Editing a minibinder against flap endonuclease Xni

The target is flap endonuclease Xni from Pseudoalteromonas: MMYFLLIDALNLIRRIYAVCESQHGSDSDAAIEAALQRTSNAINKLMHQYQPHYAVAAFDGQSSWRHAYYPDYKISRKPMPERLKTNLGRFAHAFHAAQISSLSVDNEEADDVLATLASKAPQTMQCIIVSTDKGYLPLLSEQIKVYDYFGKSFRDAQQVQDKYGVSVAQLTQYFALVGDKTNDIPGVNGIGIKSAKALLTQYDSVQHALAQAPENKIQRQLTDNLPQYVRALHLVSLRCDIDLGVSLKQFRVHNGAQQIVLPPHSASQSSAKPGILS

The starting binder, our first reference: MDFSKLSPKERKYHKKLIKALFKEGLLYFPGFKKGKEPTEEELDEFFKEHGDEFKEFLEEALK

Here is the predicted structure of the unmutated complex.
């Protein structure tokens, strides 16, 4: 089995650093040094566990198109601690020392970059996305797995069904209907968890529910607030279509790890056709 | 969906959805200003020229 290990670098680093601050003191050099050691150990455990042929550590770019599109996106998130920010290069080097290239793309978030790489991987590969972020769960397939390093377990379709009451295929629509509080994305007014599950159970998809004029209260609430749904859907959906201009060869383990920093790719839809503004 | 086969009620419904998206700046197409609600004449012309493309747009925007 050929593995492509795709690491959400800041998800791993920030969670480790938070623990190290609680153990060694907030905003301390001791917390940074402990976090570097624990990050290096985590990387080595992942490399040993999967023995991947390909690996990448994705970092967020300097900006996010989601924040430009919706200013309140992630507004309640605590900023990255300044000491961690000034030491990020040392954390990137921990990946490089393990033969894992780092990748960032200006104006793109790491999760979109990883979703793009996983979606474009050859079908002979198994993609292992390493993150605790529920935002990756819609990508679950026979080829794409999500691994929680801290829980030491894979997330799977049964867990999605158990937790959300919908299928993997419905999950992005579910998040757009109810919203995503972890990223400060509001859902559709008047549609909560119970209504969203009922709508998706009855119609299978929001597209099907909108194909005809409403015949019930939930459909009417959705159609009366369609812009809220479209905006939320745009925000919660991972991009799988970024033109990165990279080849899989660049991520081969033992080909020499590099820091790859790419400029913005503004491949907006250009044509006489209608589209969604992004 | 085939817009030439829509009943008057279905056309009115779909025009309502399009106007809502335009008003919020979530929909664009050539010749229209961002965020400005289109006129009924502009919508009728749009459906004549882009009906099939609009079907694809809705499917993409809502999936």
């Amino acid at each position: 089995m050929m593995y492509f290990l795709l690491i959400d670098a800041l998800n791993l680093i920030r969670r480790i650093y938070a623990v190290c601050e609680s153990q060694h003191g907030s905003d301390s050099d001791a917390a940074i040094e402990a976090a570097l050691q624990r990050t290096s150990n985590a990387i080595n455990k992942l490399m040993h566990q999967y023995q991947p042929h390909y690996a990448v550590a994705a970092f967020d770019g300097q900006s996010s198109w989601r924040h430009a599109y919706y200013p309140d996106y992630k507004i309640s998130r605590k900023p990255m601690p300044e000491r961690l920010k000034t030491n990020l290069g040392r954390f990137a080097h921990a990946f490089h020392a393990a033969q894992i290239s780092s990748l960032s793309v200006d104006n793109e978030e790491a999760d979109d970059v990883l979703a793009t790489l996983a979606s474009k991987a050859p079908q002979t590969m198994q993609c292992i996305i390493v993150s605790t972020d529920k935002g990756y769960l819609p990508l679950l397939s026979e080829q794409i797995k999500v691994y929680d390093y801290f829980g030491k377990s894979f997330r799977d379709a049964q867990q999605v069904q158990d937790k959300y009451g919908v299928s993997v295929a419905q999950l992005t629509q579910y998040f757009a209907l109810v919203g995503d509080k972890t990223n400060d994305i509001p859902g559709v007014n008047g549609i909560g968890i119970k209504s969203a599950k009922a709508l998706l159970t009855q119609y299978d998809s929001v597209q099907h529910a909108l194909a005809q004029a409403p015949e019930n209260k939930i459909q009417r609430q959705l159609t009366d607030n369609l812009p809220q749904y479209v905006r939320a859907l745009h925000l919660v959906s991972l991009r799988c279509d970024i033109d990165l201009g990279v080849s899989l060869k660049q991520f081969r383990v033992h080909n020499g790890a590099q820091q790859i920093v790419l400029p913005p790719h503004s491949a907006s839809q250009s044509s006489a056709k209608p589209g969604i503004l992004s | 969906m085939d817009f030439s086969k829509l009943s008057p009620k279905e056309r009115k419904y779909h025009k309502k959805l399009i106007k809502a998206l335009f008003k919020e700046g979530l929909l664009y197409f050539p010749g229209f200003k961002k965020g400005k609600e289109p006129t009924e004449e502009e919508l009728d012309e749009f459906f004549k020229e882009h009906g099939d493309e609009f079907k694809e747009f809705l499917e993409e925007a809502l999936k």

Every structure and outcome here is a prediction, with no binding measurements involved.

What happens with Y to H at position 13, L to A at 26 and E to Q at 42? Binder Y13, in helix 1, hydrogen-bonds to the backbone of target L210 and Q212. The binder's loop residue L26 rests against target Y69, P227 and V230, while E42 has no steady partner.

Result: Predicted binding is reduced. No reliable bound arrangement emerges, and the edits' effects cannot be separated.

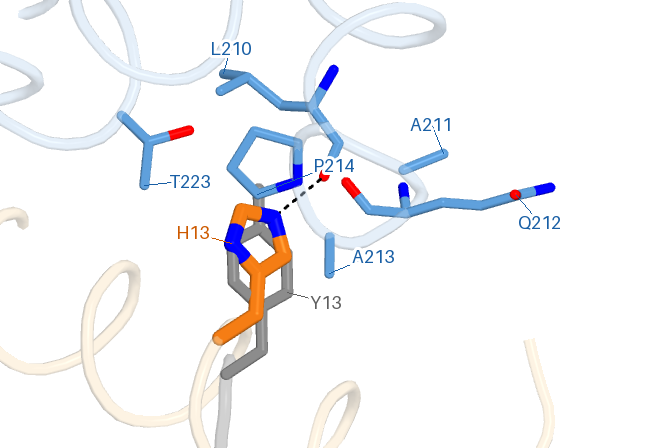
Y to H at position 13, with the old side chain gray, the new one orange and target residues, including L210 and Q212, blue. Throughout, dashed lines are the polar contacts of just the one model drawn; the text goes by what most predictions agree on, which may be fewer bonds.

What about Y to H at position 13 with A to V at 20, where the binder's alanine touches target P227?

Result: Predicted binding is essentially unchanged, so the reference stays. The binder shifts, but its H13 keeps the backbone hydrogen bonds and reaches target T223, suggesting that histidine can stand in for tyrosine.

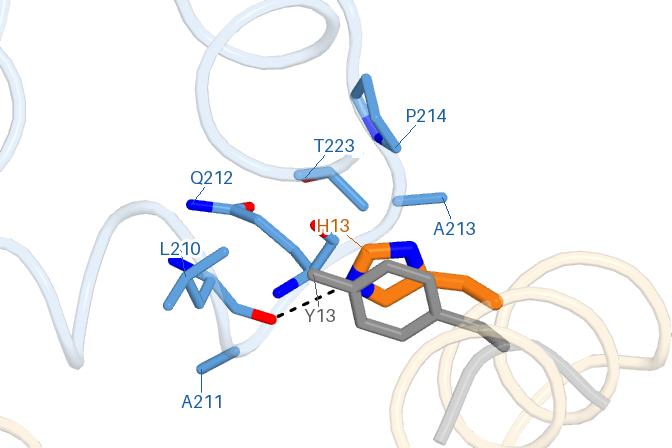
Y to H at position 13, beside target L210, Q212 and T223.

How does the binder take E to G at position 24, L to I at 26 and F to V at 46? Its E24 forms a salt bridge with target R231, its L26 sits by target V230, and its F46, in helix 2, meets target P274.

Result: This design reduces predicted binding and has no dependable pose. Lost charge pairing, altered packing or a helix loosened by glycine could each contribute.

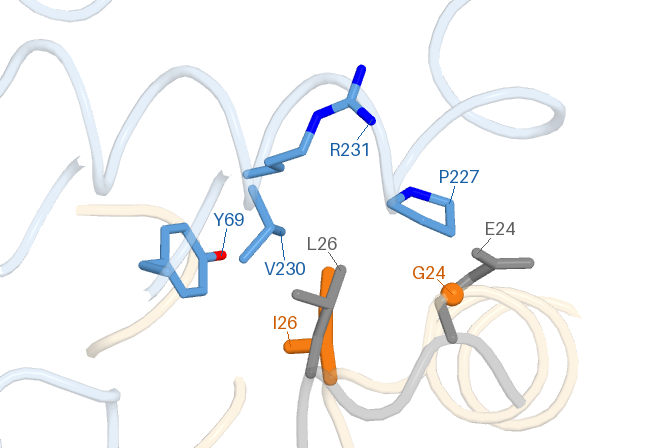
L to I at position 26 and E to G at 24, near target Y69, P227, V230 and R231.

What does L to A at position 26 do alone, shortening the side chain that reaches target Y69, P227 and V230?

Result: Predicted binding is reduced, and the binder's placement becomes uncertain. The starting interface seems to depend on leucine covering this largely nonpolar patch.

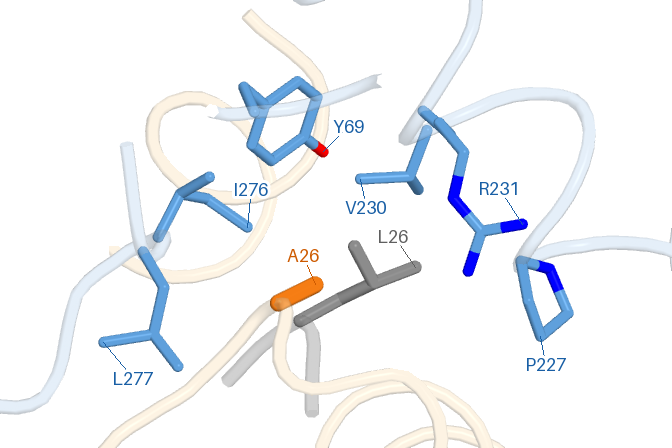
L to A at position 26, overlaid on the reference pose near target Y69, P227 and V230.

And V in place of L at position 17, where binder helix 1 leans on target L226?

Result: The edit reduces predicted binding, leaving no trustworthy pose. Valine is shorter and less suited to helices, which may matter in this sequence.

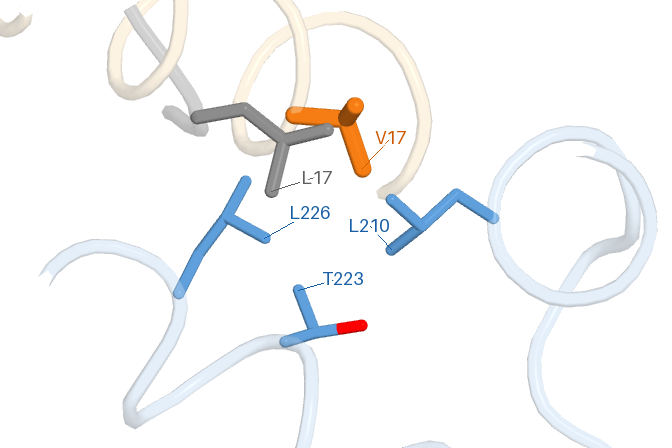
L to V at position 17, near target L210, T223 and L226.

What follows from F to L at position 22, a helix 1 site with no lasting target contact?

Result: Predicted binding is about the same, and the edit is dropped. Leucine also stays clear of the target, which probably explains the indifference.

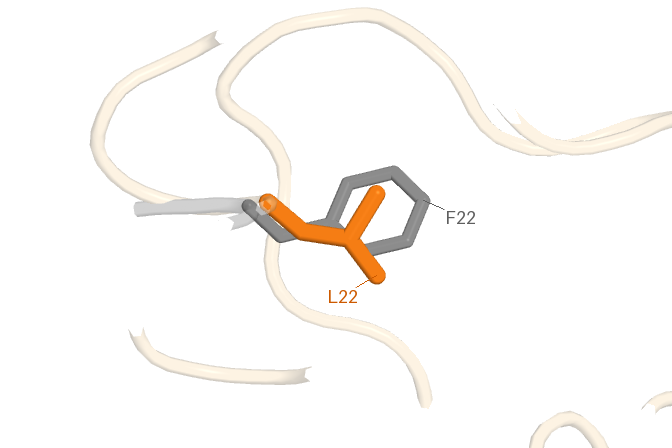
F to L at position 22, with no target residue close enough to show.

How does Y to H at position 13 fare with Y to T at 28? Binder Y28 lies along target G275, I276 and L277, sharing a backbone hydrogen bond with G275.

Result: With predicted binding roughly unchanged, the reference stands. Binder H13 keeps its hydrogen bonds, while T28 only grazes the target and nearby loop contacts disappear. The tyrosine's packing may be dispensable, or histidine may offset its loss.

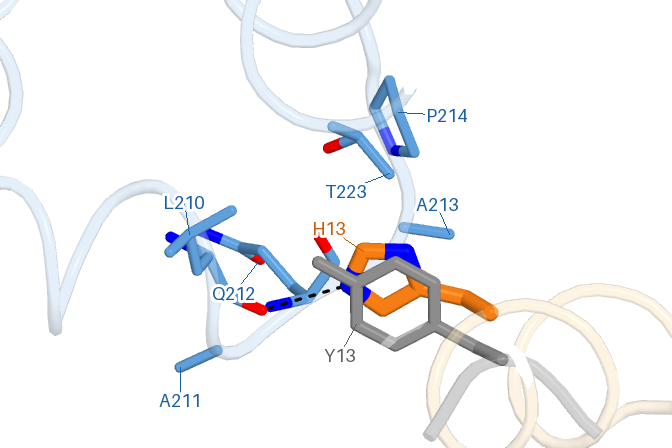
Y to H at position 13, facing target L210 through P214.

What if K to D at position 5 accompanies Y to H at 13? Binder K5 sits in a loop without steady target contact, while Y13 lies against target L210 and Q212 through P214.

Result: Predicted binding is improved, and both edits enter the reference. Binder H13 keeps the backbone bonds as the pose shifts, H14 gains one to target A211, and binder L17 moves from target L226 to L210. Binder D5 finds no partner, so any contribution is presumably indirect, perhaps through charge. Neither edit can take sole credit.

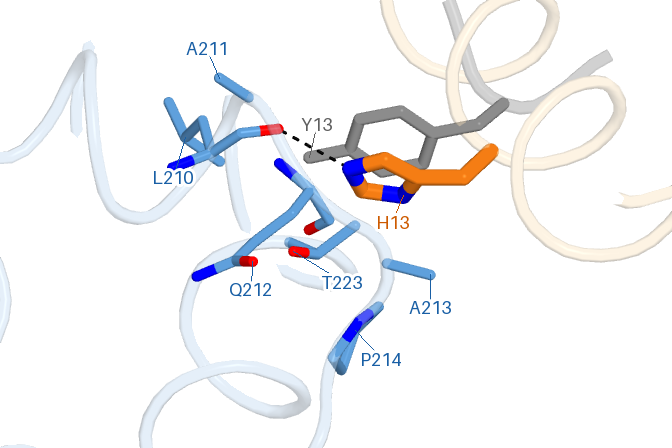
Y to H at position 13, with target L210, A211, Q212 and T223.

What comes of L to H at position 26 and F to W at 29? In the reference, the leucine touches target V230 and K273, and the phenylalanine touches target I276.

Result: Predicted binding is reduced, with no convincing complex. A polar ring may suit target V230 poorly, or tryptophan may crowd the loop.

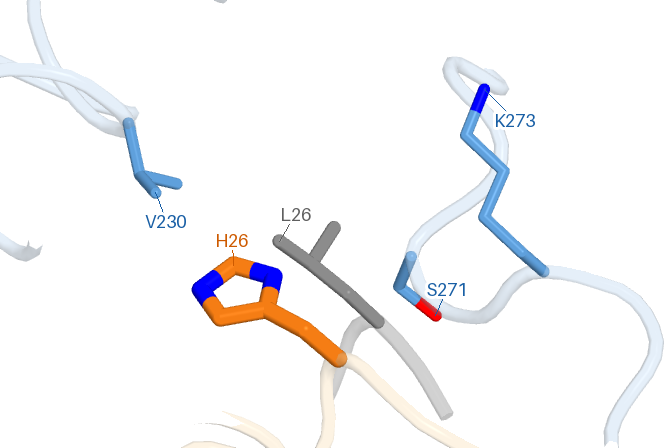
L to H at position 26, overlaid on the reference pose near target V230, S271 and K273.

What about H to I at position 14, L to I at 58 and E to N at 59? Binder H14 bonds to the backbone of target A211. In helix 3, binder L58 covers target Q207, L210 and A211, and binder E59 also meets Q207.

Result: Predicted binding is sharply reduced, and no pose is reliable. Isoleucine's side chain cannot hydrogen-bond, and both helix 3 edits could weaken that helix, but the cause is unresolved.

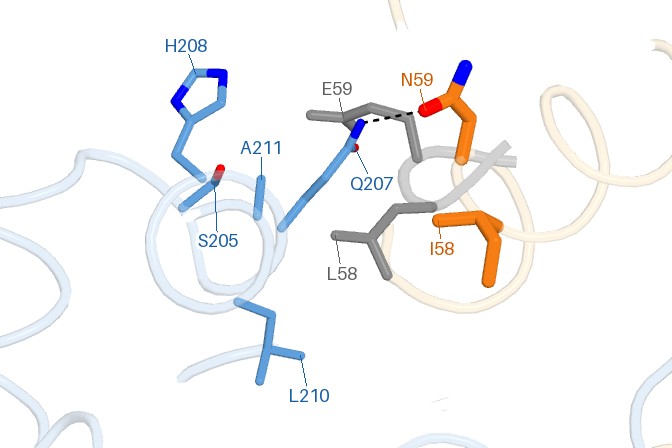
L to I at position 58 and E to N at 59, near target Q207, L210 and A211.

How does H to R at position 14 fare alone, replacing the side chain bonded to target A211?

Result: The edit improves predicted binding and joins the reference. Binder R14 loses the hydrogen bond and merely brushes A211, so the contacts do not explain the gain.

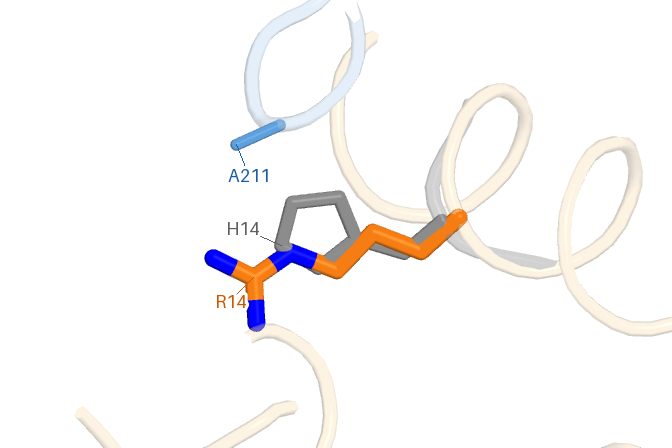
H to R at position 14, beside target A211.

What happens with L to W at position 26 and P to L at 30? The binder's L26 rests on target V230, and its P30 skims target I276 and S278.

Result: Predicted binding is greatly reduced, and the binder has no clear placement. Tryptophan may be too bulky, or the loop may need proline's stiffness.

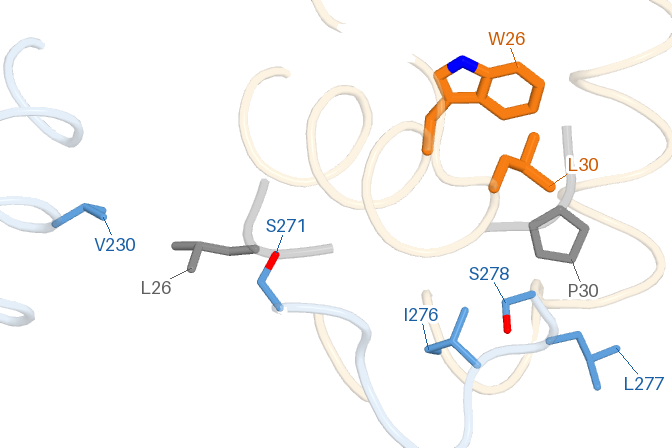
L to W at position 26 and P to L at 30, overlaid on the reference pose near target V230, I276 and S278.

What do L to T at position 26, E to D at 60 and L to F at 62 do together? Binder L26 meets target V230, and binder E60 grazes target K273. Binder L62 nestles against target Q207 and Y229, its backbone bonding to Q207.

Result: They reduce predicted binding by a wide margin, leaving no dependable contacts to inspect. Phenylalanine may fit poorly in leucine's space, though threonine's polarity or aspartate's low helix preference could also matter.

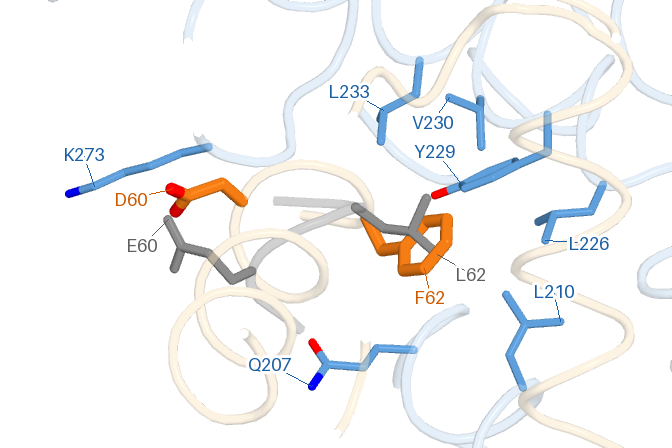
L to F at position 62 and E to D at 60, near target Q207, Y229 and K273.

What about L to V at position 17, L to A at 26 and F to Y at 54, in helix 3? The old residues touch target L210, V230 and A211, respectively.

Result: Predicted binding is greatly improved, and this design becomes the reference. Binder Y54 keeps its contact with target A211 and adds a hydrogen bond to the backbone of L210. Binder V17 meets target L226, binder A20 settles on target L226 and P227, and binder A26 still reaches V230. The tyrosine hydroxyl is a plausible contributor, though never tested alone. The other two edits each hurt the starting binder, so their effects appear to depend on the surrounding sequence.

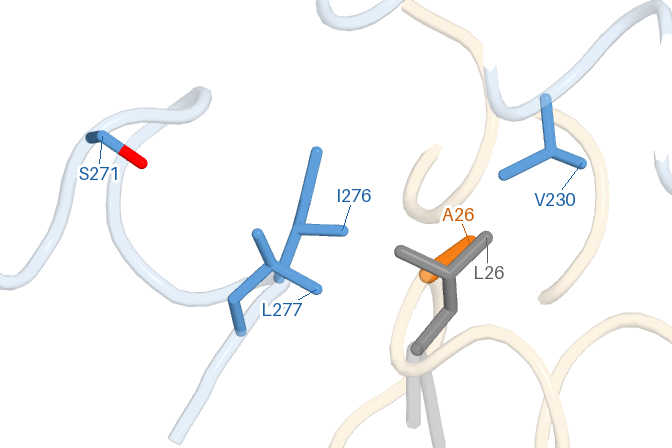
L to A at position 26, near target V230, I276 and L277.

How does the reference respond to R to L at position 14 and L to F at 62? Its R14 lightly touches target A211, and its L62 sits among target Q207, Y229 and L233.

Result: Predicted binding is strongly reduced, without a credible pose. Both designs with phenylalanine at 62 fare badly, which suggests crowding, but losing arginine could also be responsible.

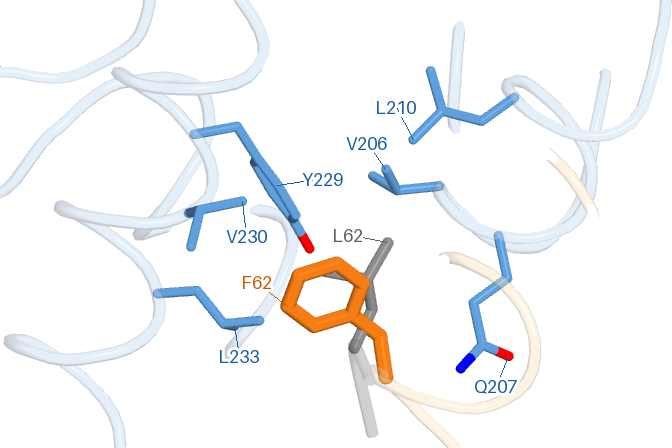
L to F at position 62, near target Q207, Y229 and L233.

The best design carries D5, H13, R14, V17, A26 and Y54, and its predicted binding is greatly improved over the start: MDFSDLSPKERKHRKKVIKALFKEGALYFPGFKKGKEPTEEELDEFFKEHGDEYKEFLEEALK

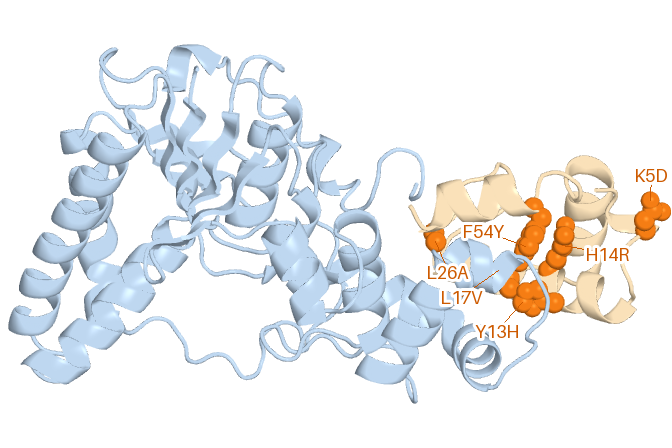
The whole final complex, with the target pale blue, the binder pale orange and side chains that differ from the start as orange spheres.

The predictions favor a binder that holds the target's Q207 to L233 region with two helices. Polar rings at binder positions 13 and 54 hydrogen-bond to the target backbone around L210 and Q212, and binder K16 pairs with target D224. Nonpolar side chains at binder positions 17, 20, 21 and 26 cover target L226, P227 and V230, while leucines at 58 and 62 fit against target Q207, L210, Y229 and L233. Arginine is favored over histidine at binder position 14, for reasons that remain unclear.

The predictions discourage bulky or polar residues at binder position 26, aliphatic ones at 14 and phenylalanine at 62, although each was seen only alongside other edits. Shrinking 17 or 26 alone is disfavored in the starting binder, and the smaller residues succeed only in the design that also has D5, H13, R14 and Y54.